Redesigning a minibinder against a DUF3592 domain

The surface that this binder covers is an exposed β-strand, together with neighboring loops, on a DUF3592 domain-containing protein from Acidobacteriota. The binder, 93 residues long, lays its fourth strand alongside the target's strand and its second helix over the adjoining side chains. Every structure and binding effect described here is a computational prediction, with no experimental measurement behind it.

The target sequence is MGIFDRLFKAKQPADSRRERLLASGRITDGVILELKRDGNEDVVAVYHYTLNGVEFESAEVLTAAQLEESIRYAPGSSVAVRYDPKNQVNSIIE

The starting binder is QEEEEEELEEILEALLDPNLKSFIFILPSLETPTTLTFYFRRDKNGIYVRFRQYEDDGRLRWYVMRARRPGQEKSLLQAIRAMIRFFFLQLRQ

Modelled complex:
């Protein structure tokens, strides 16, 4: 990932970030805090996870595949979070 | 490279100042005309950091990091350091 990572980061679409985190990210348990629609009619899941006592929160637009199983993302649900161990705030939900 | 490291350390030193209750910090991207807007708050519930970053598809993504206990502040600073280095200071060199 070295030199390509620098170049890809400058030009990569959001789907590539998700693919990298699914392939090589570490896994931790998280929880869905909120499920809402944004101004683009996308479904957005707000999620929370904790690493080494630091709490992280982010929001991600659910993919079409995730929407087919949308009950998995109801508030209070446990979800797998994939994160970059070198940049722990950089994460996705599975 | 060294100037970027000094800038990062200045940001982290500001985060450690117990007299600063909140501030907004803006970092320019060296690769694109984008910025990190960085909101910091210290209160009885601990340290709270929020920032927004545009994704490659143009969507604005929100991130929150929080340390509620004094023993967790070092871990939070390392997470902030990694975030700034990775998203905004990681450049071709």
């Amino acid at each position: 990932m070295g030199i390509f990572d620098r170049l890809f980061k400058a030009k990569q679409p959001a789907d590539s970030r998700r693919e990298r985190l699914l392939a090589s990210g570490r896994i931790t348990d998280g929880v869905i805090l909120e499920l809402k629609r944004d101004g683009n009619e996308d479904v957005v899941a707000v999620y929370h996870y904790t690493l080494n006592g630091v709490e992280f929160e982010s929001a991600e637009v659910l993919t079409a595949a995730q929407l087919e199983e949308s009950i998995r993302y109801a508030p209070g649900s446990s979800v797998a979070v994939r994160y970059d161990p070198k940049n722990q705030v950089n994460s996705i939900i599975e | 490279q060294e100037e970027e490291e000094e800038e990062l350390e200045e940001i982290l030193e500001a985060l450690l100042d117990p007299n600063l209750k909140s501030f907004i910090f803006i970092l320019p991207s060296l690769e694109t005309p984008t910025t990190l807007t960085f909101y910091f708050r210290r209160d009885k519930n601990g340290i709270y950091v929020r920032f927004r970053q545009y994704e490659d598809d143009g969507r604005l993504r929100w991130y929150v990091m929080r340390a509620r206990r004094p023993g967790q502040e070092k871990s939070l600073l390392q997470a902030i350091r990694a975030m700034i280095r990775f998203f905004f200071l990681q450049l071709r060199q």

Binder residues Val64 and Arg66 pair through backbone hydrogen bonds with target Glu57 and Glu55, while the helix rests on target Val54, Phe56, Asn87 and Val89. Substitutions always refer to the binder. Each candidate is built on and compared with the current lead, initially the starting design.

The first candidate is D57V + R61M + Q93Y. Binder Asp57 rests against target Ala14, and Gln93 grazes target Arg6. Arg61, although near the like charge of target Arg17, hydrogen-bonds to the target's Tyr47 and Ser58 and the backbone of its Ala59 and Ser91. The candidate is predicted to bind much worse. Val57 and Tyr93 find no lasting partners, and Met61 only brushes target Ala59 and Glu60. The binder shifts, and its Trp62 loses a backbone hydrogen bond to target Ser58. Methionine cannot replace arginine's hydrogen-bond donors, a likely cause, though the other substitutions may contribute.

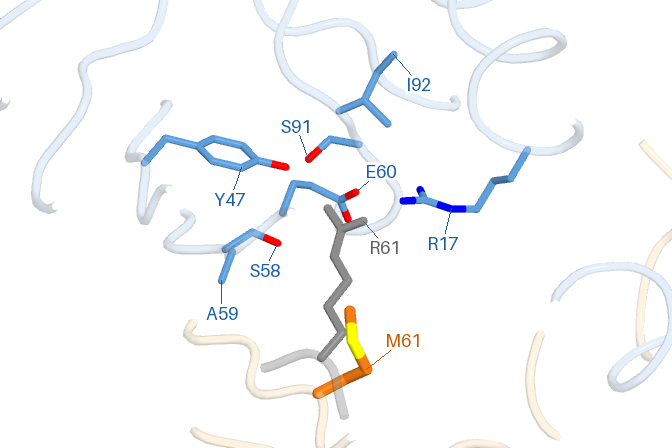
R61M is shown near target Arg17, Tyr47, Ser58, Ala59 and Ser91, with the old side chain gray, the new one orange and target residues blue. Here and below, any dashes link polar atoms that lie close in one sampled model; the discussion ignores those that don't recur across predictions.

V64I alters a residue that pairs with target Glu57 through the backbone and also lies against it. The substitution is predicted to be neutral, and the lead is unchanged. Isoleucine preserves these contacts, presumably because it is a similar β-branched residue, larger by just a methylene group.

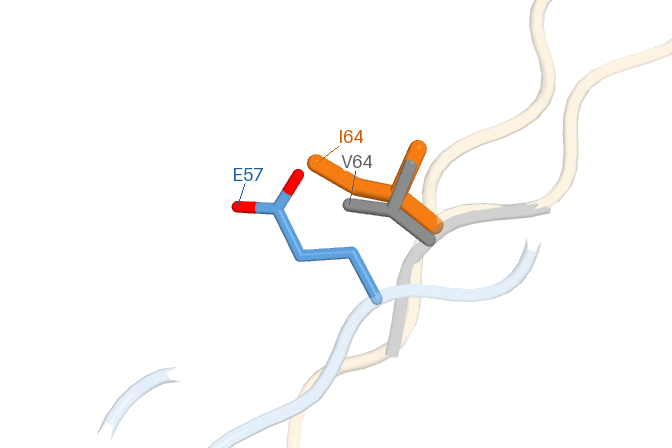
V64I is shown beside target Glu57.

In the helix, A82V enlarges a side chain that only skims target Lys86 and Asn87. It is predicted to be harmless but brings no gain and is not kept. Val82 does sit against Asn87, but a small nonpolar contact with a polar loop residue is probably worth little.

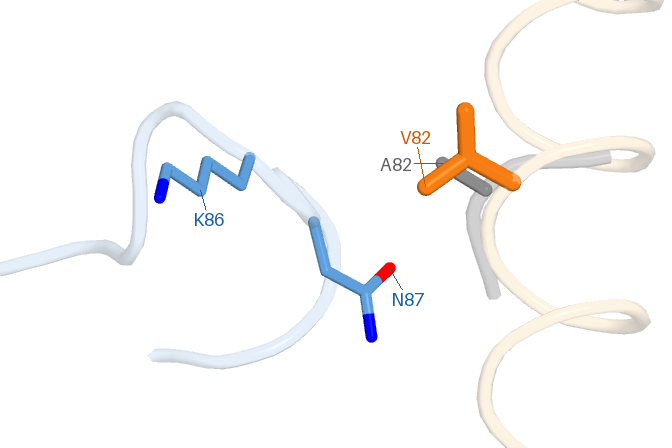
A82V is shown with target Lys86 and Asn87.

V64Y puts an aromatic ring in place of the valine paired with target Glu57. This is predicted to diminish binding sharply. Tyr64 keeps the backbone pairing and the contact with Glu57, so the contacts do not explain the loss. Since isoleucine is tolerated, the position may suit a compact side chain better than a bulky ring.

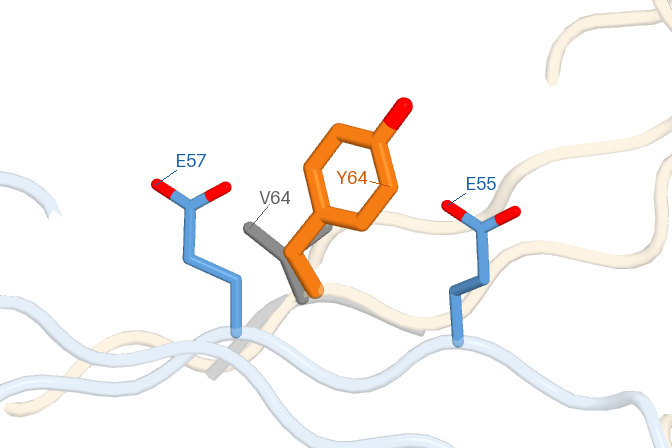
V64Y is shown with target Glu55 and Glu57.

R61Q + V64R + M83Q changes the arginine bonded around target Ser58, the valine opposite target Glu57 and a helix methionine resting on target Val89. The result is a far poorer predicted binder. Arg64 gains a salt bridge to Glu57, Gln83 hydrogen-bonds to target Asn87, and binder Ala82 settles against that same asparagine. However, Gln61 merely grazes target Ala59, and binder Trp62 again loses its bond to Ser58. That loss accompanies both replacements of Arg61, suggesting that the arginine steadies this end of the strand, although neither is tested alone.

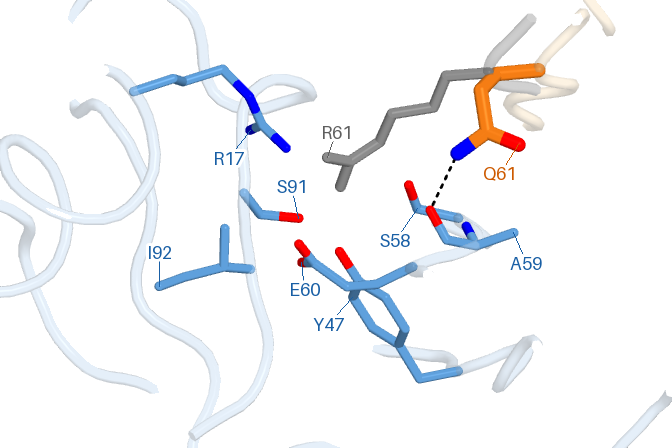
R61Q is shown with target residues including Arg17, Tyr47, Ser58, Ala59 and Ser91.

Q72N shortens a helix residue that lies against target Gly53. It is predicted to boost binding, and this candidate becomes the current lead. Asn72 touches the same glycine, so no new contact accounts for the gain. Glycine leaves the target's backbone exposed, and a shorter, less flexible amide may fit against it more easily.

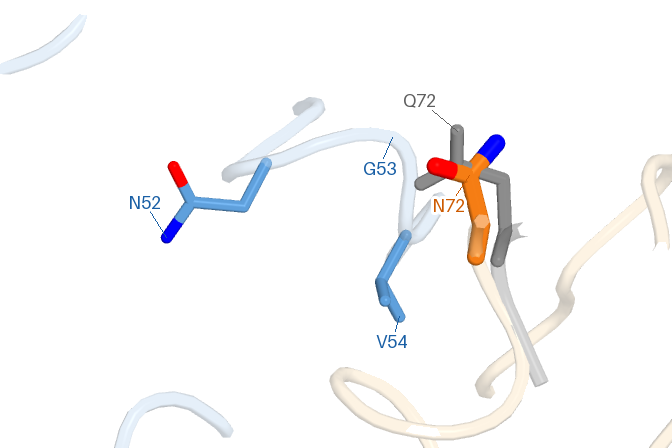
Q72N is shown with target Asn52, Gly53 and Val54.

D17N removes the charge from a binder loop residue with no persistent target contact. The predicted effect is neutral, and Asp17 stays. The asparagine is equally disengaged, so this charge appears to matter little.

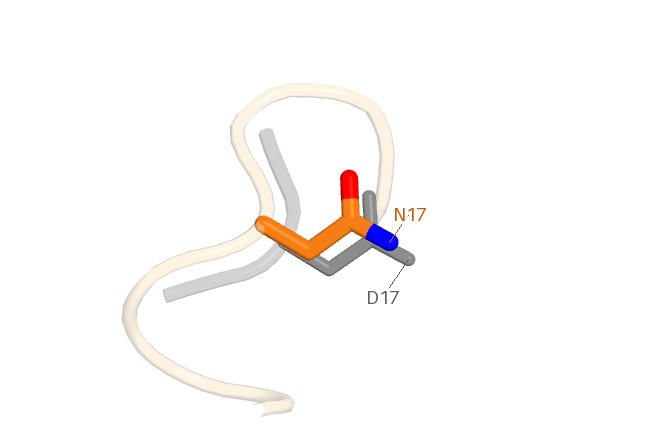
D17N is shown, with no target residue near enough to draw.

Next comes Y63L + N72F + M83F. In the current lead, Tyr63 lies on target Ser58 and Val89, Asn72 on target Gly53, and Met83 on Val89 as well. The combination is predicted to be strongly deleterious. All these contacts survive, and Phe72 additionally reaches target Asn52, leaving no obvious explanation. The loss of the ring at 63, or a poor fit of phenylalanine beside the target's polar loops, could be responsible.

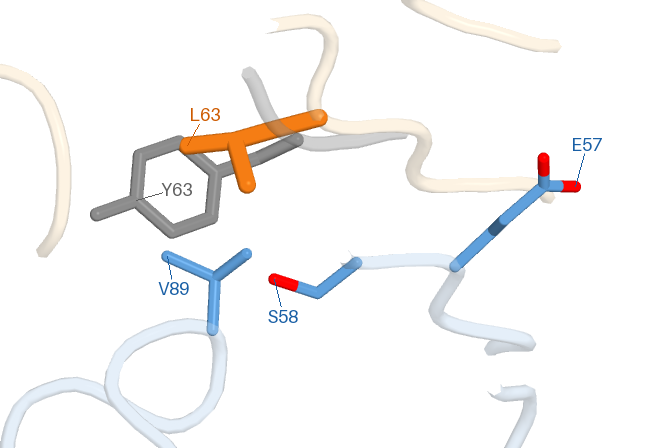
Y63L is shown with target Glu57, Ser58 and Val89.

Y63W + V64I + M83H revisits the tyrosine on target Ser58 and Val89, the valine paired with target Glu57, and the methionine on Val89. This candidate is predicted to bind better, and all three substitutions pass into the new lead. Trp63 lies on Val89, Ile64 maintains the strand pairing, and His83 adds a hydrogen bond to target Asn87 while still touching Val89. Because V64I alone is neutral in prediction, the broader indole or the partly polar imidazole is the likelier source of the gain, but the two cannot be separated. Gln83 also bonds to Asn87, in a much poorer candidate, so that bond is no guarantee of improvement.

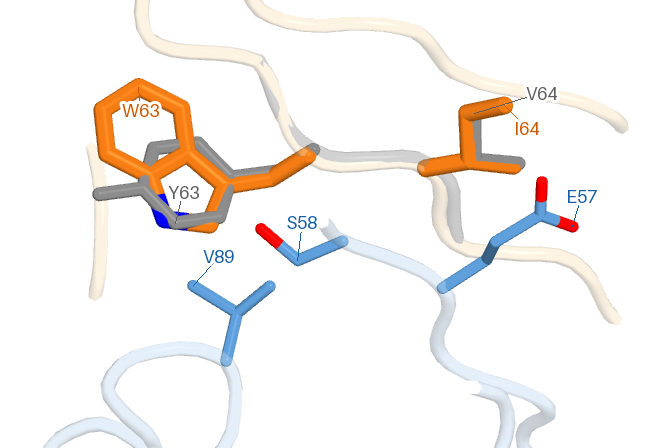
V64I and Y63W are shown with target Glu57, Ser58 and Val89, the old binder superimposed on the new pose.

E55P replaces the binder's own Glu55, a third-strand residue that in the current lead only brushes target Lys11. The substitution is predicted to be harmful. Pro55 has no lasting target contact, and the effects appear elsewhere: binder Leu60 now meets target Val44 and Ala59, Arg61 moves away from target Arg17, and Arg59 loses its salt bridge to target Asp38. Proline lacks a backbone NH and probably distorts the sheet that positions these residues.

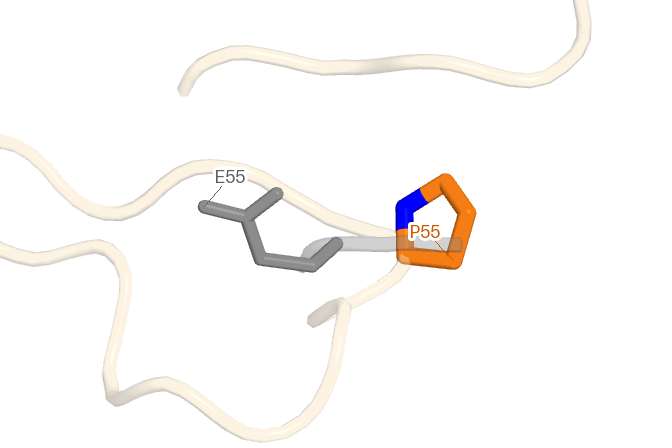
E55P is shown with the old binder superimposed on the new pose and no target residue within drawing range.

W63Y + R68S + Q93G alters the tryptophan on target Val89, a loop arginine that lies against target Glu55 and forms a salt bridge with it, and the now unengaged terminal glutamine. Predicted binding is greatly diminished. Tyr63 still touches Val89 and Gly93 remains free, but Ser68 hardly reaches Glu55. The lost charge pair is the most visible cause, though the smaller ring may share the blame.

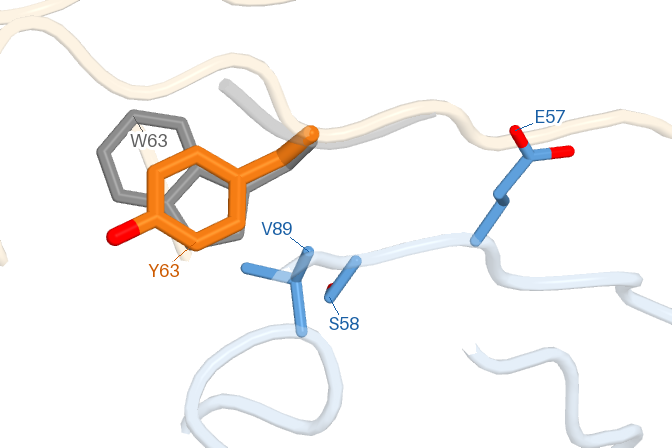
W63Y is shown with target Glu57, Ser58 and Val89.

R59I + R66S + R68H exchanges the binder's Arg59, which forms salt bridges with target Asp38 and Asp42, its Arg66, which pairs with the backbone of target Glu55, and its Arg68, which engages that glutamate's charge. This is a much poorer predicted binder. Ser66 retains the backbone pairing, but Ile59 loses touch with the target and His68 only skims Glu55. New hydrogen bonds from binder Trp63 and Asn72 to the backbone of target Val89 and Gly53, respectively, do not compensate. The likely reason is that these acidic patches favor long, positively charged partners.

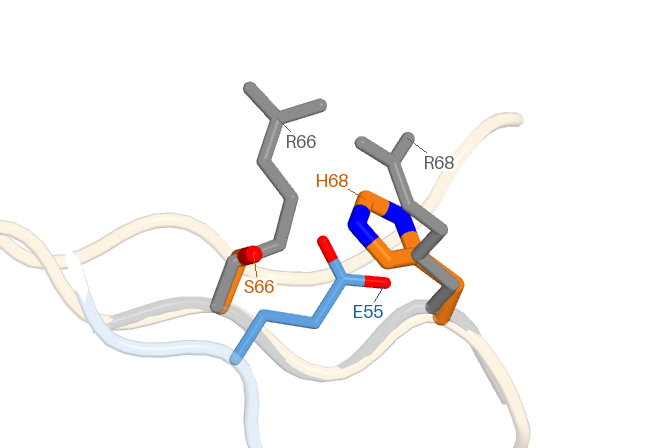
R66S and R68H are shown beside target Glu55.

F23E places a charge on the binder's first strand, where the phenylalanine has no steady contact with the target. It is predicted to be beneficial and joins the current lead. Glu23 does not engage the target either, so the contacts offer no explanation. An indirect effect on the binder's fold or charge distribution is possible.

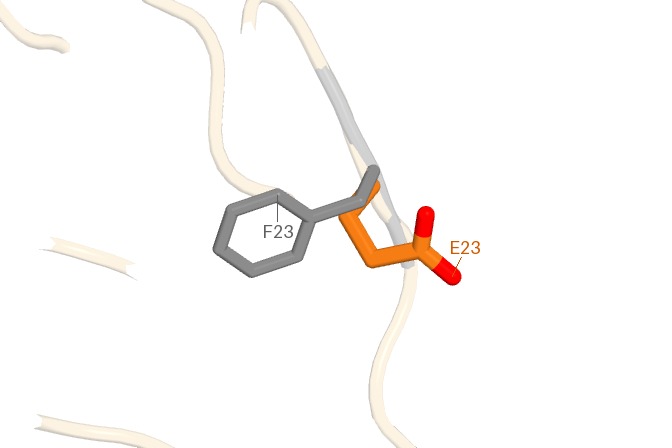
F23E is shown, with no target residue close enough to appear.

In W63Y + N72F + F86S, the binder residues replaced rest on target Val89, on Gly53, and on Lys86 and Asn87, respectively. The candidate is predicted to bind worse. Tyr63 keeps its contact and Phe72 extends to target Asn52, whereas Ser86 retains only a faint touch on Asn87. Removing the ring at 86 plausibly uncovers the target loop, although each of the other substitutions also appears in an earlier unfavorable combination.

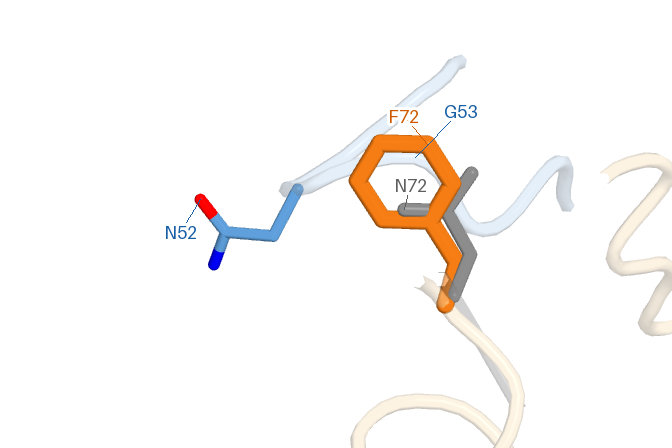
N72F is shown with target Asn52 and Gly53.

R66F changes only the residue whose backbone pairs with target Glu55. It is predicted to be severely deleterious, and the lead stands. The candidate cannot be placed reliably on the target, so its contacts are unknown. Serine preserves the backbone bond here, albeit in a poor candidate, which suggests that the ring's bulk may add to any cost of losing a positive charge near the glutamate.

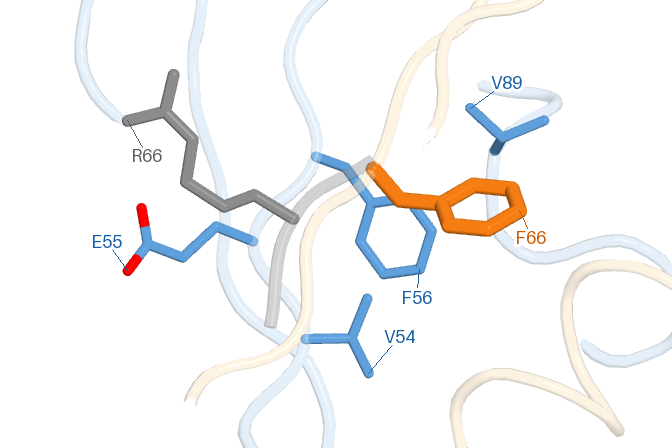
R66F is shown with target Val54, Glu55, Phe56 and Val89, the variant superimposed on the earlier design's pose.

W63Y + I64V + L76I trims the binder residues on target Val89 and Glu57 and replaces the helix leucine lying on target Val54. It is predicted to diminish binding. Each new residue keeps the same partner, so the contacts do not identify a cause. Valine and isoleucine appear interchangeable at 64, which points toward the smaller ring at 63 or the β-branched Ile76, a less comfortable helix residue than leucine.

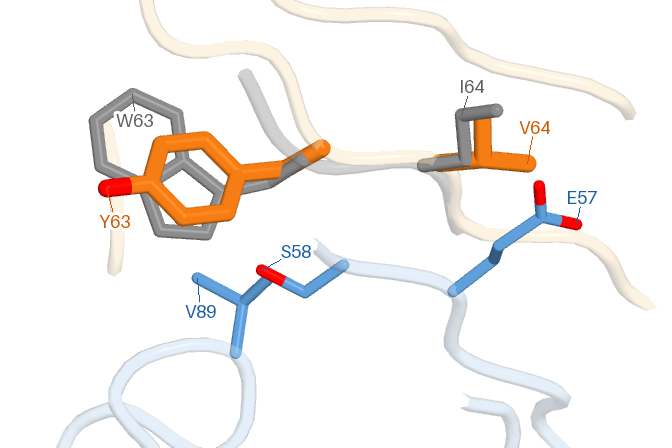
I64V and W63Y are shown with target Glu57, Ser58 and Val89.

The best design overall carries F23E + Y63W + V64I + Q72N + M83H. It is predicted to bind far better than the starting design, and its interface is modelled with confidence.

Its sequence is QEEEEEELEEILEALLDPNLKSEIFILPSLETPTTLTFYFRRDKNGIYVRFRQYEDDGRLRWWIMRARRPGNEKSLLQAIRAHIRFFFLQLRQ

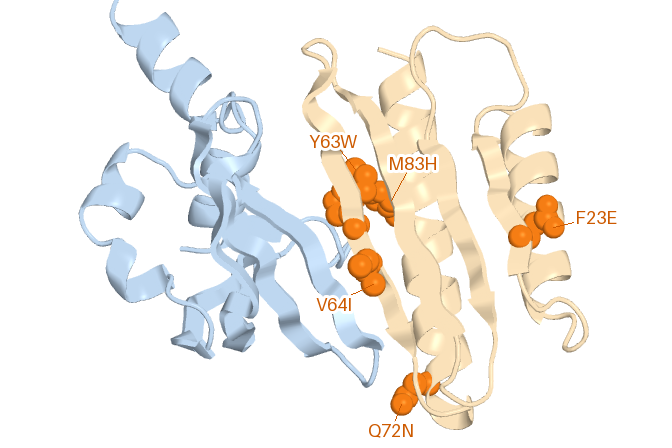
The final complex is shown with the target pale blue, the binder pale orange and the side chains that differ from the start as orange spheres.

Against this target, the predictions favor an intact strand pairing, with the backbones of binder positions 62, 64 and 66 bonded to target Ser58, Glu57 and Glu55. Position 64 suits valine or isoleucine, and 66 fares best as arginine. Arginines at 59 and 68 meet the target's acidic Asp38, Asp42 and Glu55. Arg61 also seems worth keeping, though its early hydrogen bonds are not evident in the final model and it remains near target Arg17.

The predictions also favor nonpolar cover for target Val54, Phe56 and Val89, supplied by binder Leu76, Ala79, Met65 and Trp63. Every candidate that returns Trp63 to tyrosine fares worse, though always with other substitutions. At the target's loops, the favored design has a short amide at 72 against Gly53, histidine at 83 bonded to Asn87, and an aromatic ring at 86 over Lys86 and Asn87. Away from the interface, glutamate is preferred to phenylalanine at 23. The changes to avoid are tyrosine at 64, phenylalanine at 66, proline at binder position 55 and, on the evidence of combined substitutions, phenylalanine at 72 or loss of the interface arginines.